# Substitutions in a nanobody against a bacterial DUF59 domain-containing protein

Target, a DUF59 domain-containing protein: MALTQEQETQIRERLMTVYDPELGIDIINLGLVYGIDRDDEGNVLITMTLTSPGCPIGPMLEEMIRDRLSELPFVKETYVQLVWQPRWDPRVHCSEEAKLALGIWE

Starting nanobody, numbered sequentially: QVQLQESGGGLVQAGGSLRLSCAASGTTSGILRMGWYRQAPGKERELVASINSNGAPIYADSVKGRFTISRDNAKNTVYLQMNSLKPEDTAVYYCAVTSFRRGGGPTLVSYWGQGTQVTVSS

Backbone model:
Amino acid sequence: MALTQEQETQIRERLMTVYDPELGIDIINLGLVYGIDRDDEGNVLITMTLTSPGCPIGPMLEEMIRDRLSELPFVKETYVQLVWQPRWDPRVHCSEEAKLALGIWE
Amino acid sequence: QVQLQESGGGLVQAGGSLRLSCAASGTTSGILRMGWYRQAPGKERELVASINSNGAPIYADSVKGRFTISRDNAKNTVYLQMNSLKPEDTAVYYCAVTSFRRGGGPTLVSYWGQGTQVTVSS
Repeated sequence: MALTQEQETQIRERLMTVYDPELGIDIINLGLVYGIDRDDEGNVLITMTLTSPGCPIGPMLEEMIRDRLSELPFVKETYVQLVWQPRWDPRVHCSEEAKLALGIWE
Repeated sequence: QVQLQESGGGLVQAGGSLRLSCAASGTTSGILRMGWYRQAPGKERELVASINSNGAPIYADSVKGRFTISRDNAKNTVYLQMNSLKPEDTAVYYCAVTSFRRGGGPTLVSYWGQGTQVTVSS
């Protein structure tokens, strides 16, 4: 089943409380989350990347994401799939707020 | 189990267009994402595009603006419209589906088509 607009918004709001520990910016504003999916049973798939492929924080972020989304009543289980395409590019993927925080502006 | 049937590959001159199709059958109710990957000789398989059930796409940087992915949920079919083709797009293109597998522990499972050759001549 597809997510409703409201469900997707609630998921994104919870993901905004999951921070990259080195950059101090949440994974939504960093643009690391590429997709959100939900099946008929309430299992959620987060398709995302990391700031680099060798980053050791993937398992920690996955656990944080699972924990935060477990607070939502329509979420049964949460899974994270790491992908490396498109490559994360802060100039393209970051929100305006994140770009400012990272010093990526004119 | 999900079975995938690809079509639409072939030989085309640079600047041309092709449209790939992939129909999924079998146990399709658990499909989360459908998409296309490609593998050129001597290179790793890479994402081209994927799309979720709401129609939200993900594109590789190398194909943005040239390729369009779409999905017909009623037919469990994913399409890839490939425009402005370049010789570097030459590869075997694989349809892929991501689904949850149930059992002792939850697991993401990918199902793959047999692949269709796309060759772009200069």

All structures and outcomes below are computed predictions, and real binding may differ.

## Step 1. Position 102

R was changed to F at position 102, in CDR3 of the starting nanobody, a template with no reliable pose from which to read contacts. The variant scored below the template. Its own placement was also uncertain, leaving the cost of trading a positive charge for an aromatic ring unexplained.

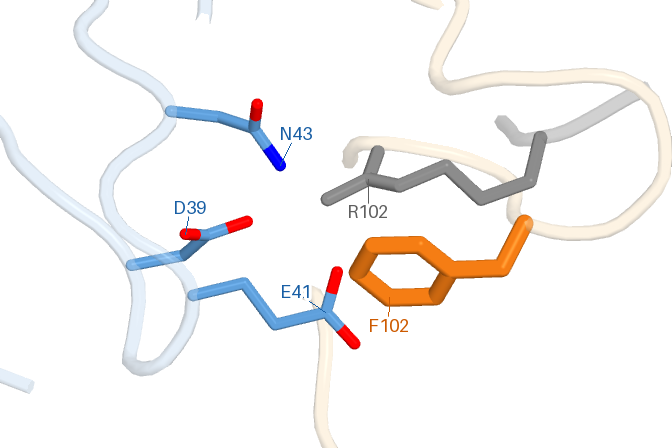
R to F at position 102, with the old side chain in gray, the new one in orange and target D39, E41 and N43 in blue. Each close-up shows one of several predicted models, with close polar atoms joined by dashes; the discussion ignores those that don't recur across predictions.

## Step 2. Position 108

The substitution L to W at position 108 enlarged a CDR3 residue whose partners were unknown. This design scored below the template. The broad indole ring brought no dependable pose.

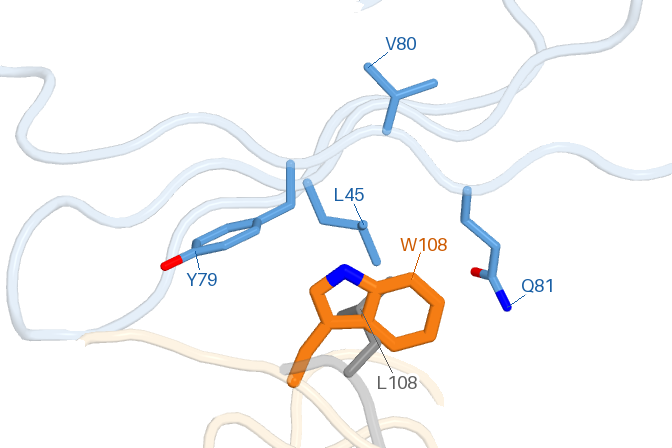
L to W at position 108, with target L45, Y79, V80 and Q81.

## Step 3. Position 108

The same leucine, still without assignable contacts, was made small and polar by L to S at position 108. The result came in below the template, and no clear interface emerged. With tryptophan and serine both disfavored, a medium-sized hydrophobic side chain may have suited the position.

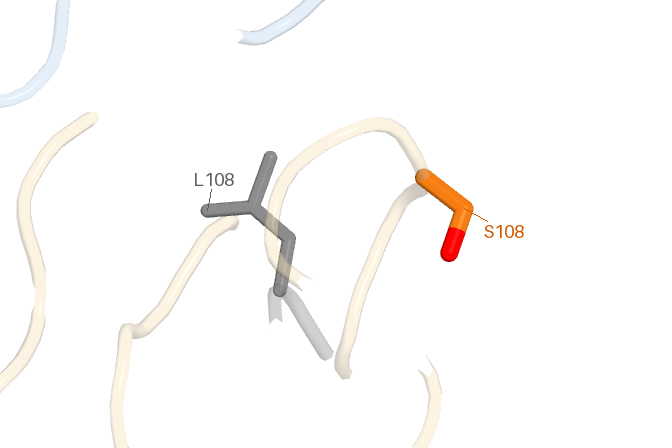
L to S at position 108, with the old binder overlaid on the new pose and no target residue near enough to draw.

## Step 4. Position 33

In CDR1, R to N at position 33 put a short neutral amide in place of a long cation with undetermined contacts. It scored below the template. The docking remained too uncertain to show whether charge or reach mattered.

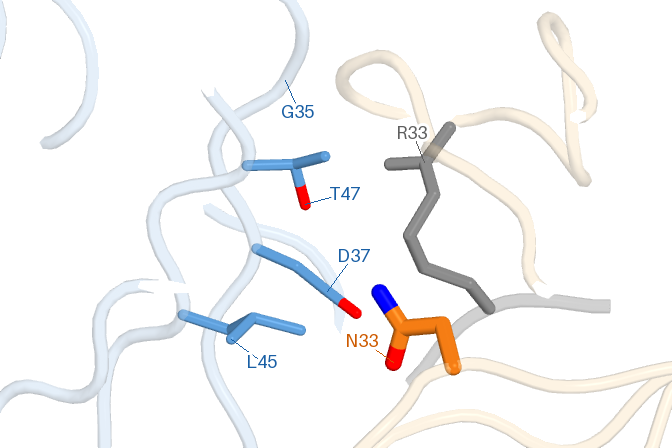
R to N at position 33, alongside target G35, D37, L45 and T47.

## Step 5. Position 32

L to M at position 32 exchanged a branched CDR1 side chain, its partners unresolved, for a more flexible hydrophobic one. The variant fell below the template. It had no trustworthy contacts to explain why.

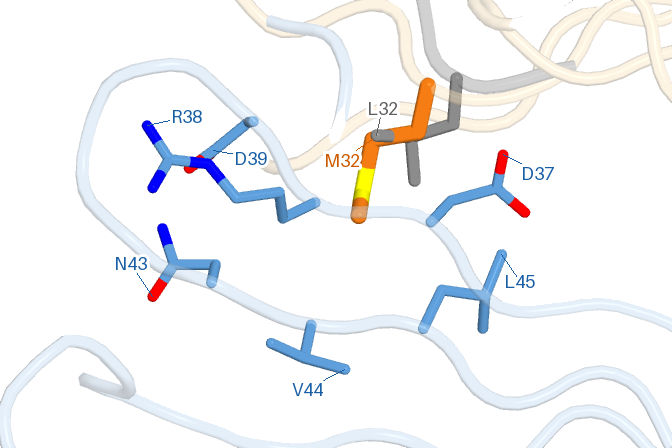
L to M at position 32, with target residues including D37, D39 and L45.

## Step 6. Position 58

I to V at position 58 removed one carbon from a CDR2 residue with no established contacts. The shortened version scored below the template. Its position on the target stayed undefined, so no structural cause could be assigned.

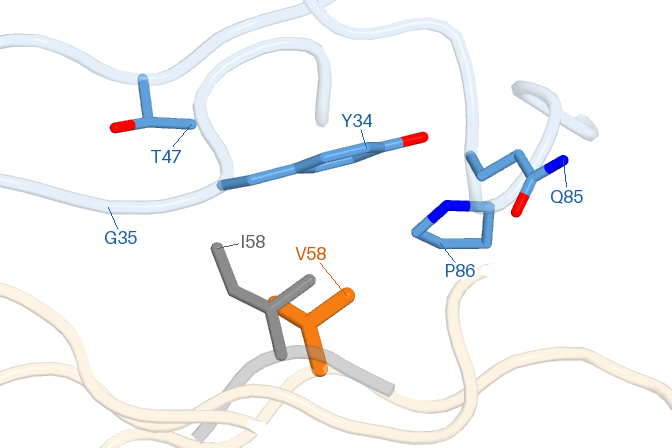
I to V at position 58, with target Y34, G35, T47, Q85 and P86.

## Step 7. Position 102

R to L at position 102 made this CDR3 residue aliphatic, with the arginine's partners still unknown. The design scored below the template and was not reliably placed. Two hydrophobic replacements had now lost ground, suggesting that the charge or polarity of arginine was useful.

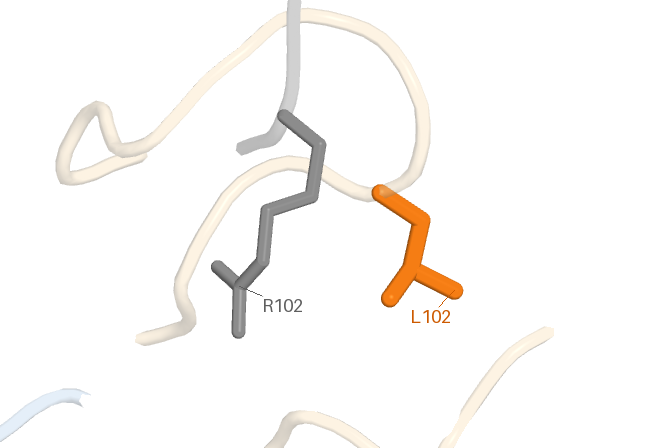
R to L at position 102, with the old binder superposed on the new pose and no target residue in drawing range.

## Step 8. Position 32

L to E at position 32 introduced a negative charge into CDR1, where the leucine's contacts remained unresolved. This variant ended below the template, again without a settled pose. Together with methionine, it hinted that both the shape and the hydrophobicity of leucine mattered.

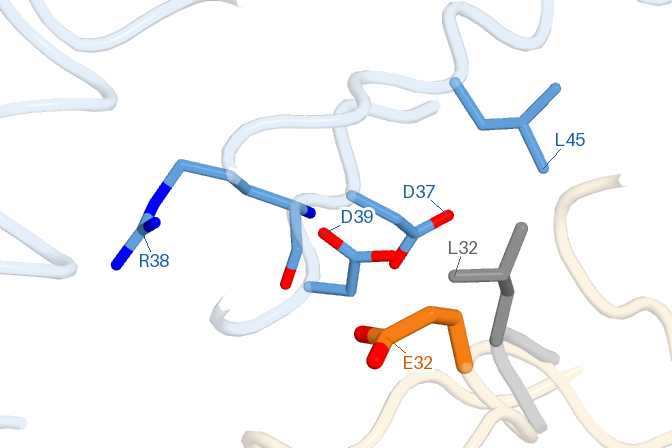
L to E at position 32, shown with target D37, R38, D39 and L45.

## Step 9. Position 106

P to F at position 106 replaced a rigid CDR3 proline of unknown contacts with an aromatic residue. The substitution scored below the template. Releasing the backbone and adding a large ring produced no credible docking.

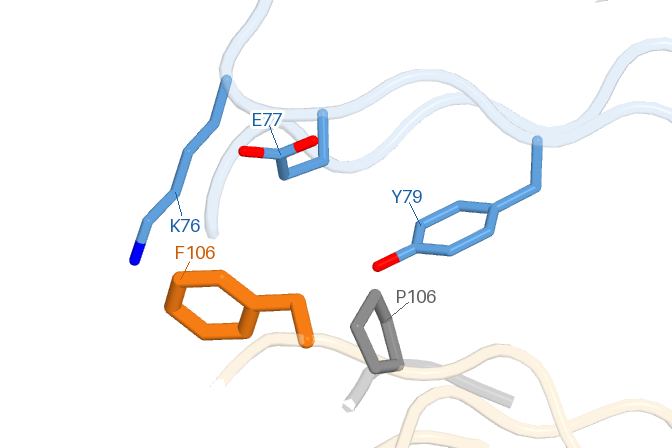
P to F at position 106, with target K76, E77 and Y79.

## Step 10. Position 106

P to I at position 106 replaced the same proline, its contacts still unknown, with a branched aliphatic residue. The variant scored above the template and took its place. A confident pose appeared, in which binder I106 lay against target Y79 and made a backbone hydrogen bond to it. Since phenylalanine had also removed the proline, the gain probably depended on isoleucine's size or β-branching.

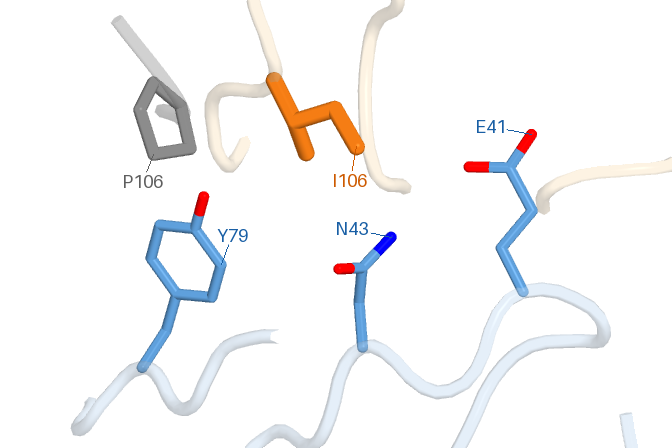
P to I at position 106, with target E41, N43 and Y79.

## Step 11. Position 54

N to W at position 54 altered a CDR2 residue that touched target A2 and hydrogen-bonded to the backbone of target L3. The design scored far below the template. The pose became unreliable, plausibly because a bulky indole could not reproduce the small amide's bond near the target's N-terminus.

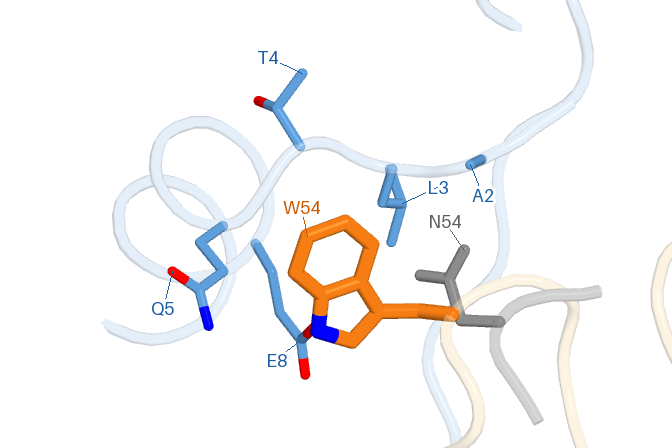
N to W at position 54, with target A2, L3, T4, Q5 and E8.

## Step 12. Position 102

R to P at position 102 replaced an arginine that formed salt bridges with target D39 and E41. It scored below the template, and the binder lost its defined placement. Proline may have distorted the loop, but loss of the positive charge facing this acidic patch would also account for the phenylalanine and leucine results.

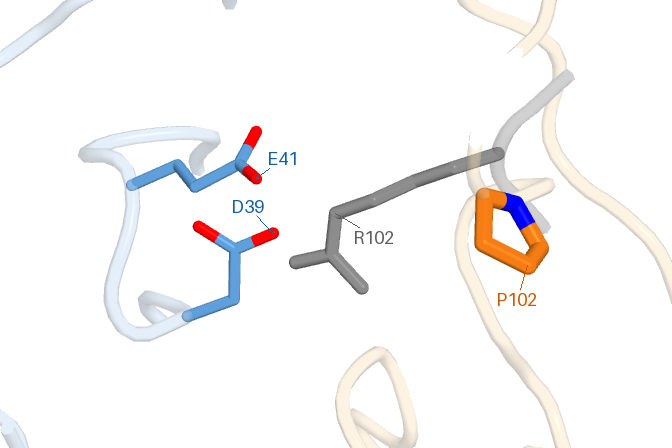
R to P at position 102, beside target D39 and E41.

## Step 13. Position 32

L to W at position 32 enlarged a side chain that rested against target D37, D39 and L45. The variant dropped far below the template and could no longer be placed with confidence. A close fit around leucine seemed likely, with tryptophan too large, glutamate repelled by the aspartates and methionine differently shaped.

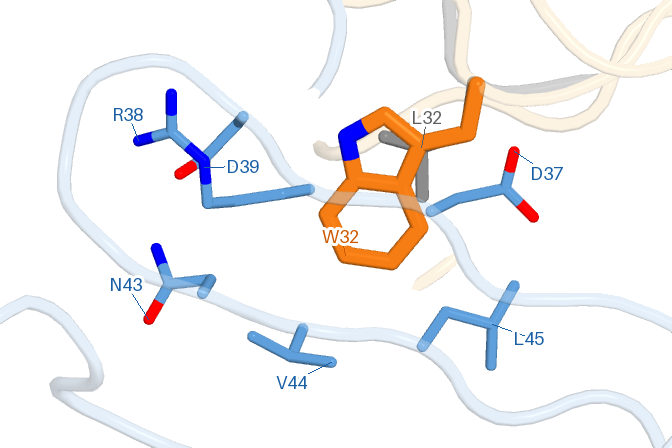
L to W at position 32, among target residues including D37, D39 and L45.

## Step 14. Position 52

N to T at position 52 changed a CDR2 residue that touched target D37 and hydrogen-bonded both to it and to the backbone of target I36. This design scored above the template and was carried forward.

Binder T52 packed against target G35 and D37 without either hydrogen bond. Backbone hydrogen bonds appeared from binder S53 to target D37 and from binder framework L47 to target Q85. Binder R33 gave up its packing and salt bridge with target D37 and met target T47, while binder N54 lost its bond to target L3. The compact threonine may have let the surfaces settle into a better overall fit.

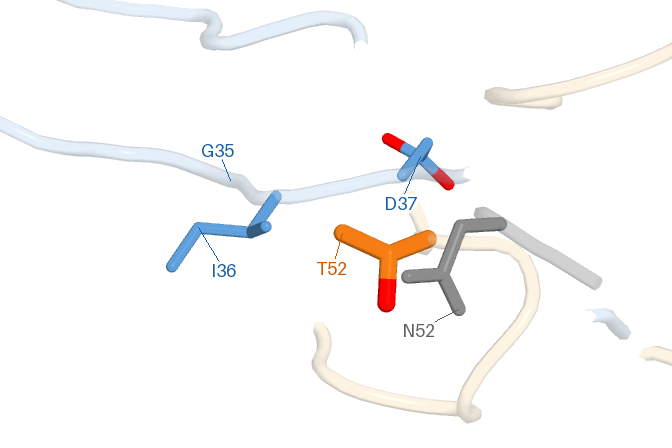
N to T at position 52, with target G35, I36 and D37.

## Step 15. Position 53

S to W at position 53 replaced a CDR2 serine that held target D37 through backbone and side-chain hydrogen bonds. The result was far below the template, with no dependable pose. Tryptophan lacked the hydroxyl and probably crowded a spot where the chains approached closely.

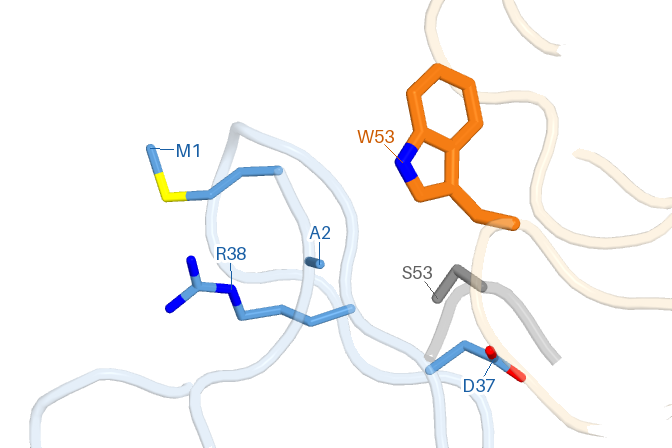
S to W at position 53, with target M1, A2, D37 and R38.

## Step 16. Position 56

A to N at position 56 lengthened a CDR2 residue that had no consistent contact with the target. Scoring above the template, the variant became the new one. Binder N56 hydrogen-bonded to target E8, and binder N54 regained its bond to the backbone of target L3. The amide apparently reached a polar partner unavailable to alanine, which may have steadied the loop.

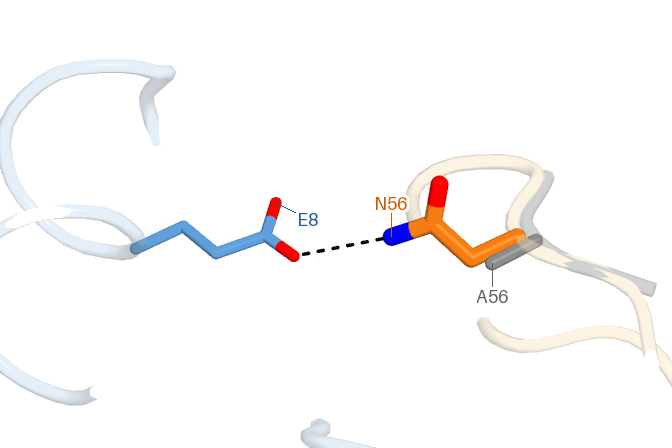
A to N at position 56, with target E8.

## Step 17. Position 106

I to F at position 106 put an aromatic ring where isoleucine had packed against target N43 and Y79. It scored far below the template, and the pose became uncertain. Phenylalanine had now been disfavored in two backgrounds, suggesting that the site needed a compact shape as well as hydrophobicity.

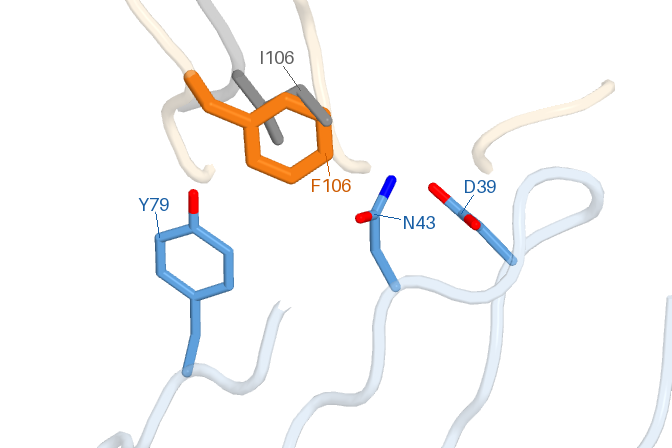
I to F at position 106, with target D39, N43 and Y79.

## Step 18. Position 53

S to G at position 53 removed the side chain of the serine hydrogen-bonded to target D37. The design landed far below the template. Binder G53 made no persistent contact, binder L32 left target D37 and D39, and binder T52 left target G35, although binder L108 gained target Y79. As tryptophan had also fared poorly, the small hydroxyl side chain likely anchored this part of the interface.

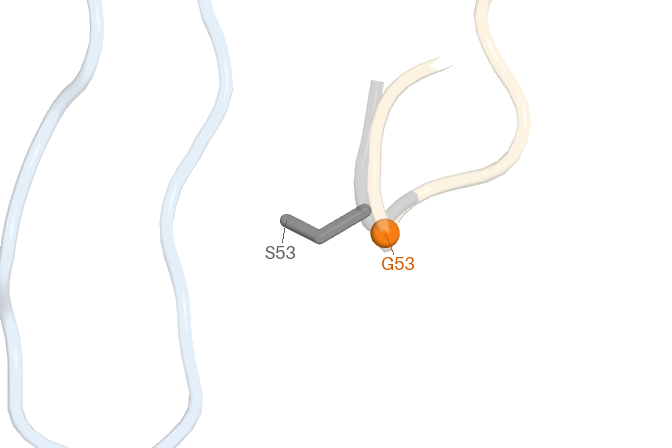
S to G at position 53, with the old binder overlaid on the new pose and no target residue close enough to show.

## Step 19. Position 98

T to N at position 98 changed a CDR3 residue that only grazed target L45 and Q81. The variant scored above the template and replaced it. Binder N98 remained just as marginal, so its own contacts did not explain the gain. Binder I106 newly touched target E77 and binder L108 reached target Y79, suggesting an indirect effect on loop shape.

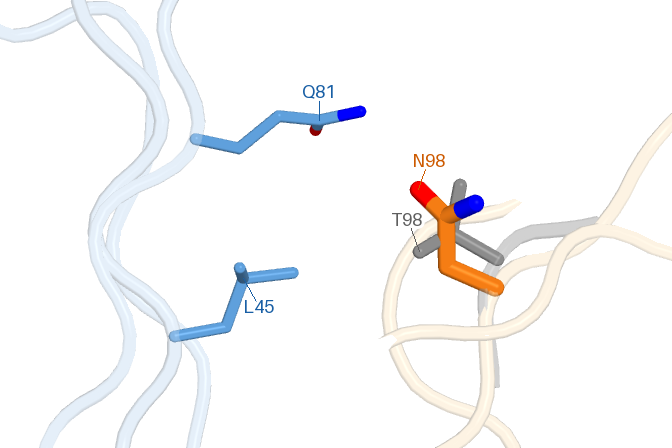
T to N at position 98, with target L45 and Q81.

## Final design and predicted preferences

The best design combined P to I at position 106, N to T at position 52, A to N at position 56 and T to N at position 98. It scored far above the starting nanobody and had a confidently predicted interface.

Final sequence: QVQLQESGGGLVQAGGSLRLSCAASGTTSGILRMGWYRQAPGKERELVASITSNGNPIYADSVKGRFTISRDNAKNTVYLQMNSLKPEDTAVYYCAVNSFRRGGGITLVSYWGQGTQVTVSS

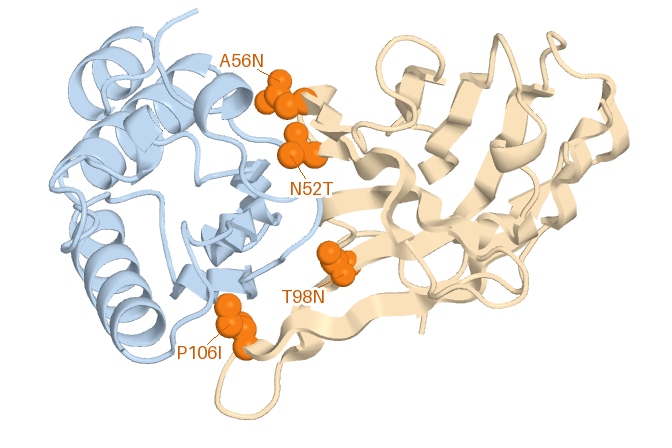
The final complex, with the target in pale blue, the binder in pale orange and side chains that differ from the start as orange spheres.

The predictions favored hydrophobic cover for the target strands around L45 and Y79. Binder L32 lay against target D37, D39 and L45, binder L108 against target L45, Y79 and Q81, and binder I106 against target N43 and E77. Medium-sized, branched side chains did best at all three. Binder F100, never varied, spanned target D39, N43, V44, L45 and Y79. Further packing joined binder I58 to target Y34 and P86, binder R33 to target T47, and binder L47 to target Q85.

In CDR2, small polar residues were preferred: T52 and S53 at target D37, and N54 at target L3 and E8. Asparagine was also favored at binder positions 56 and 98, although neither was among the final model's main contacts. Arginine remained the best option tried at binder position 102, pairing with target E41 despite the like charge of target K76 nearby.

The predictions disfavored tryptophan at binder positions 32, 53, 54 and 108, phenylalanine at 106, and methionine or glutamate at 32. They also argued against removing the charge at 33 or 102, or trimming the side chain at 53, 58 or 108.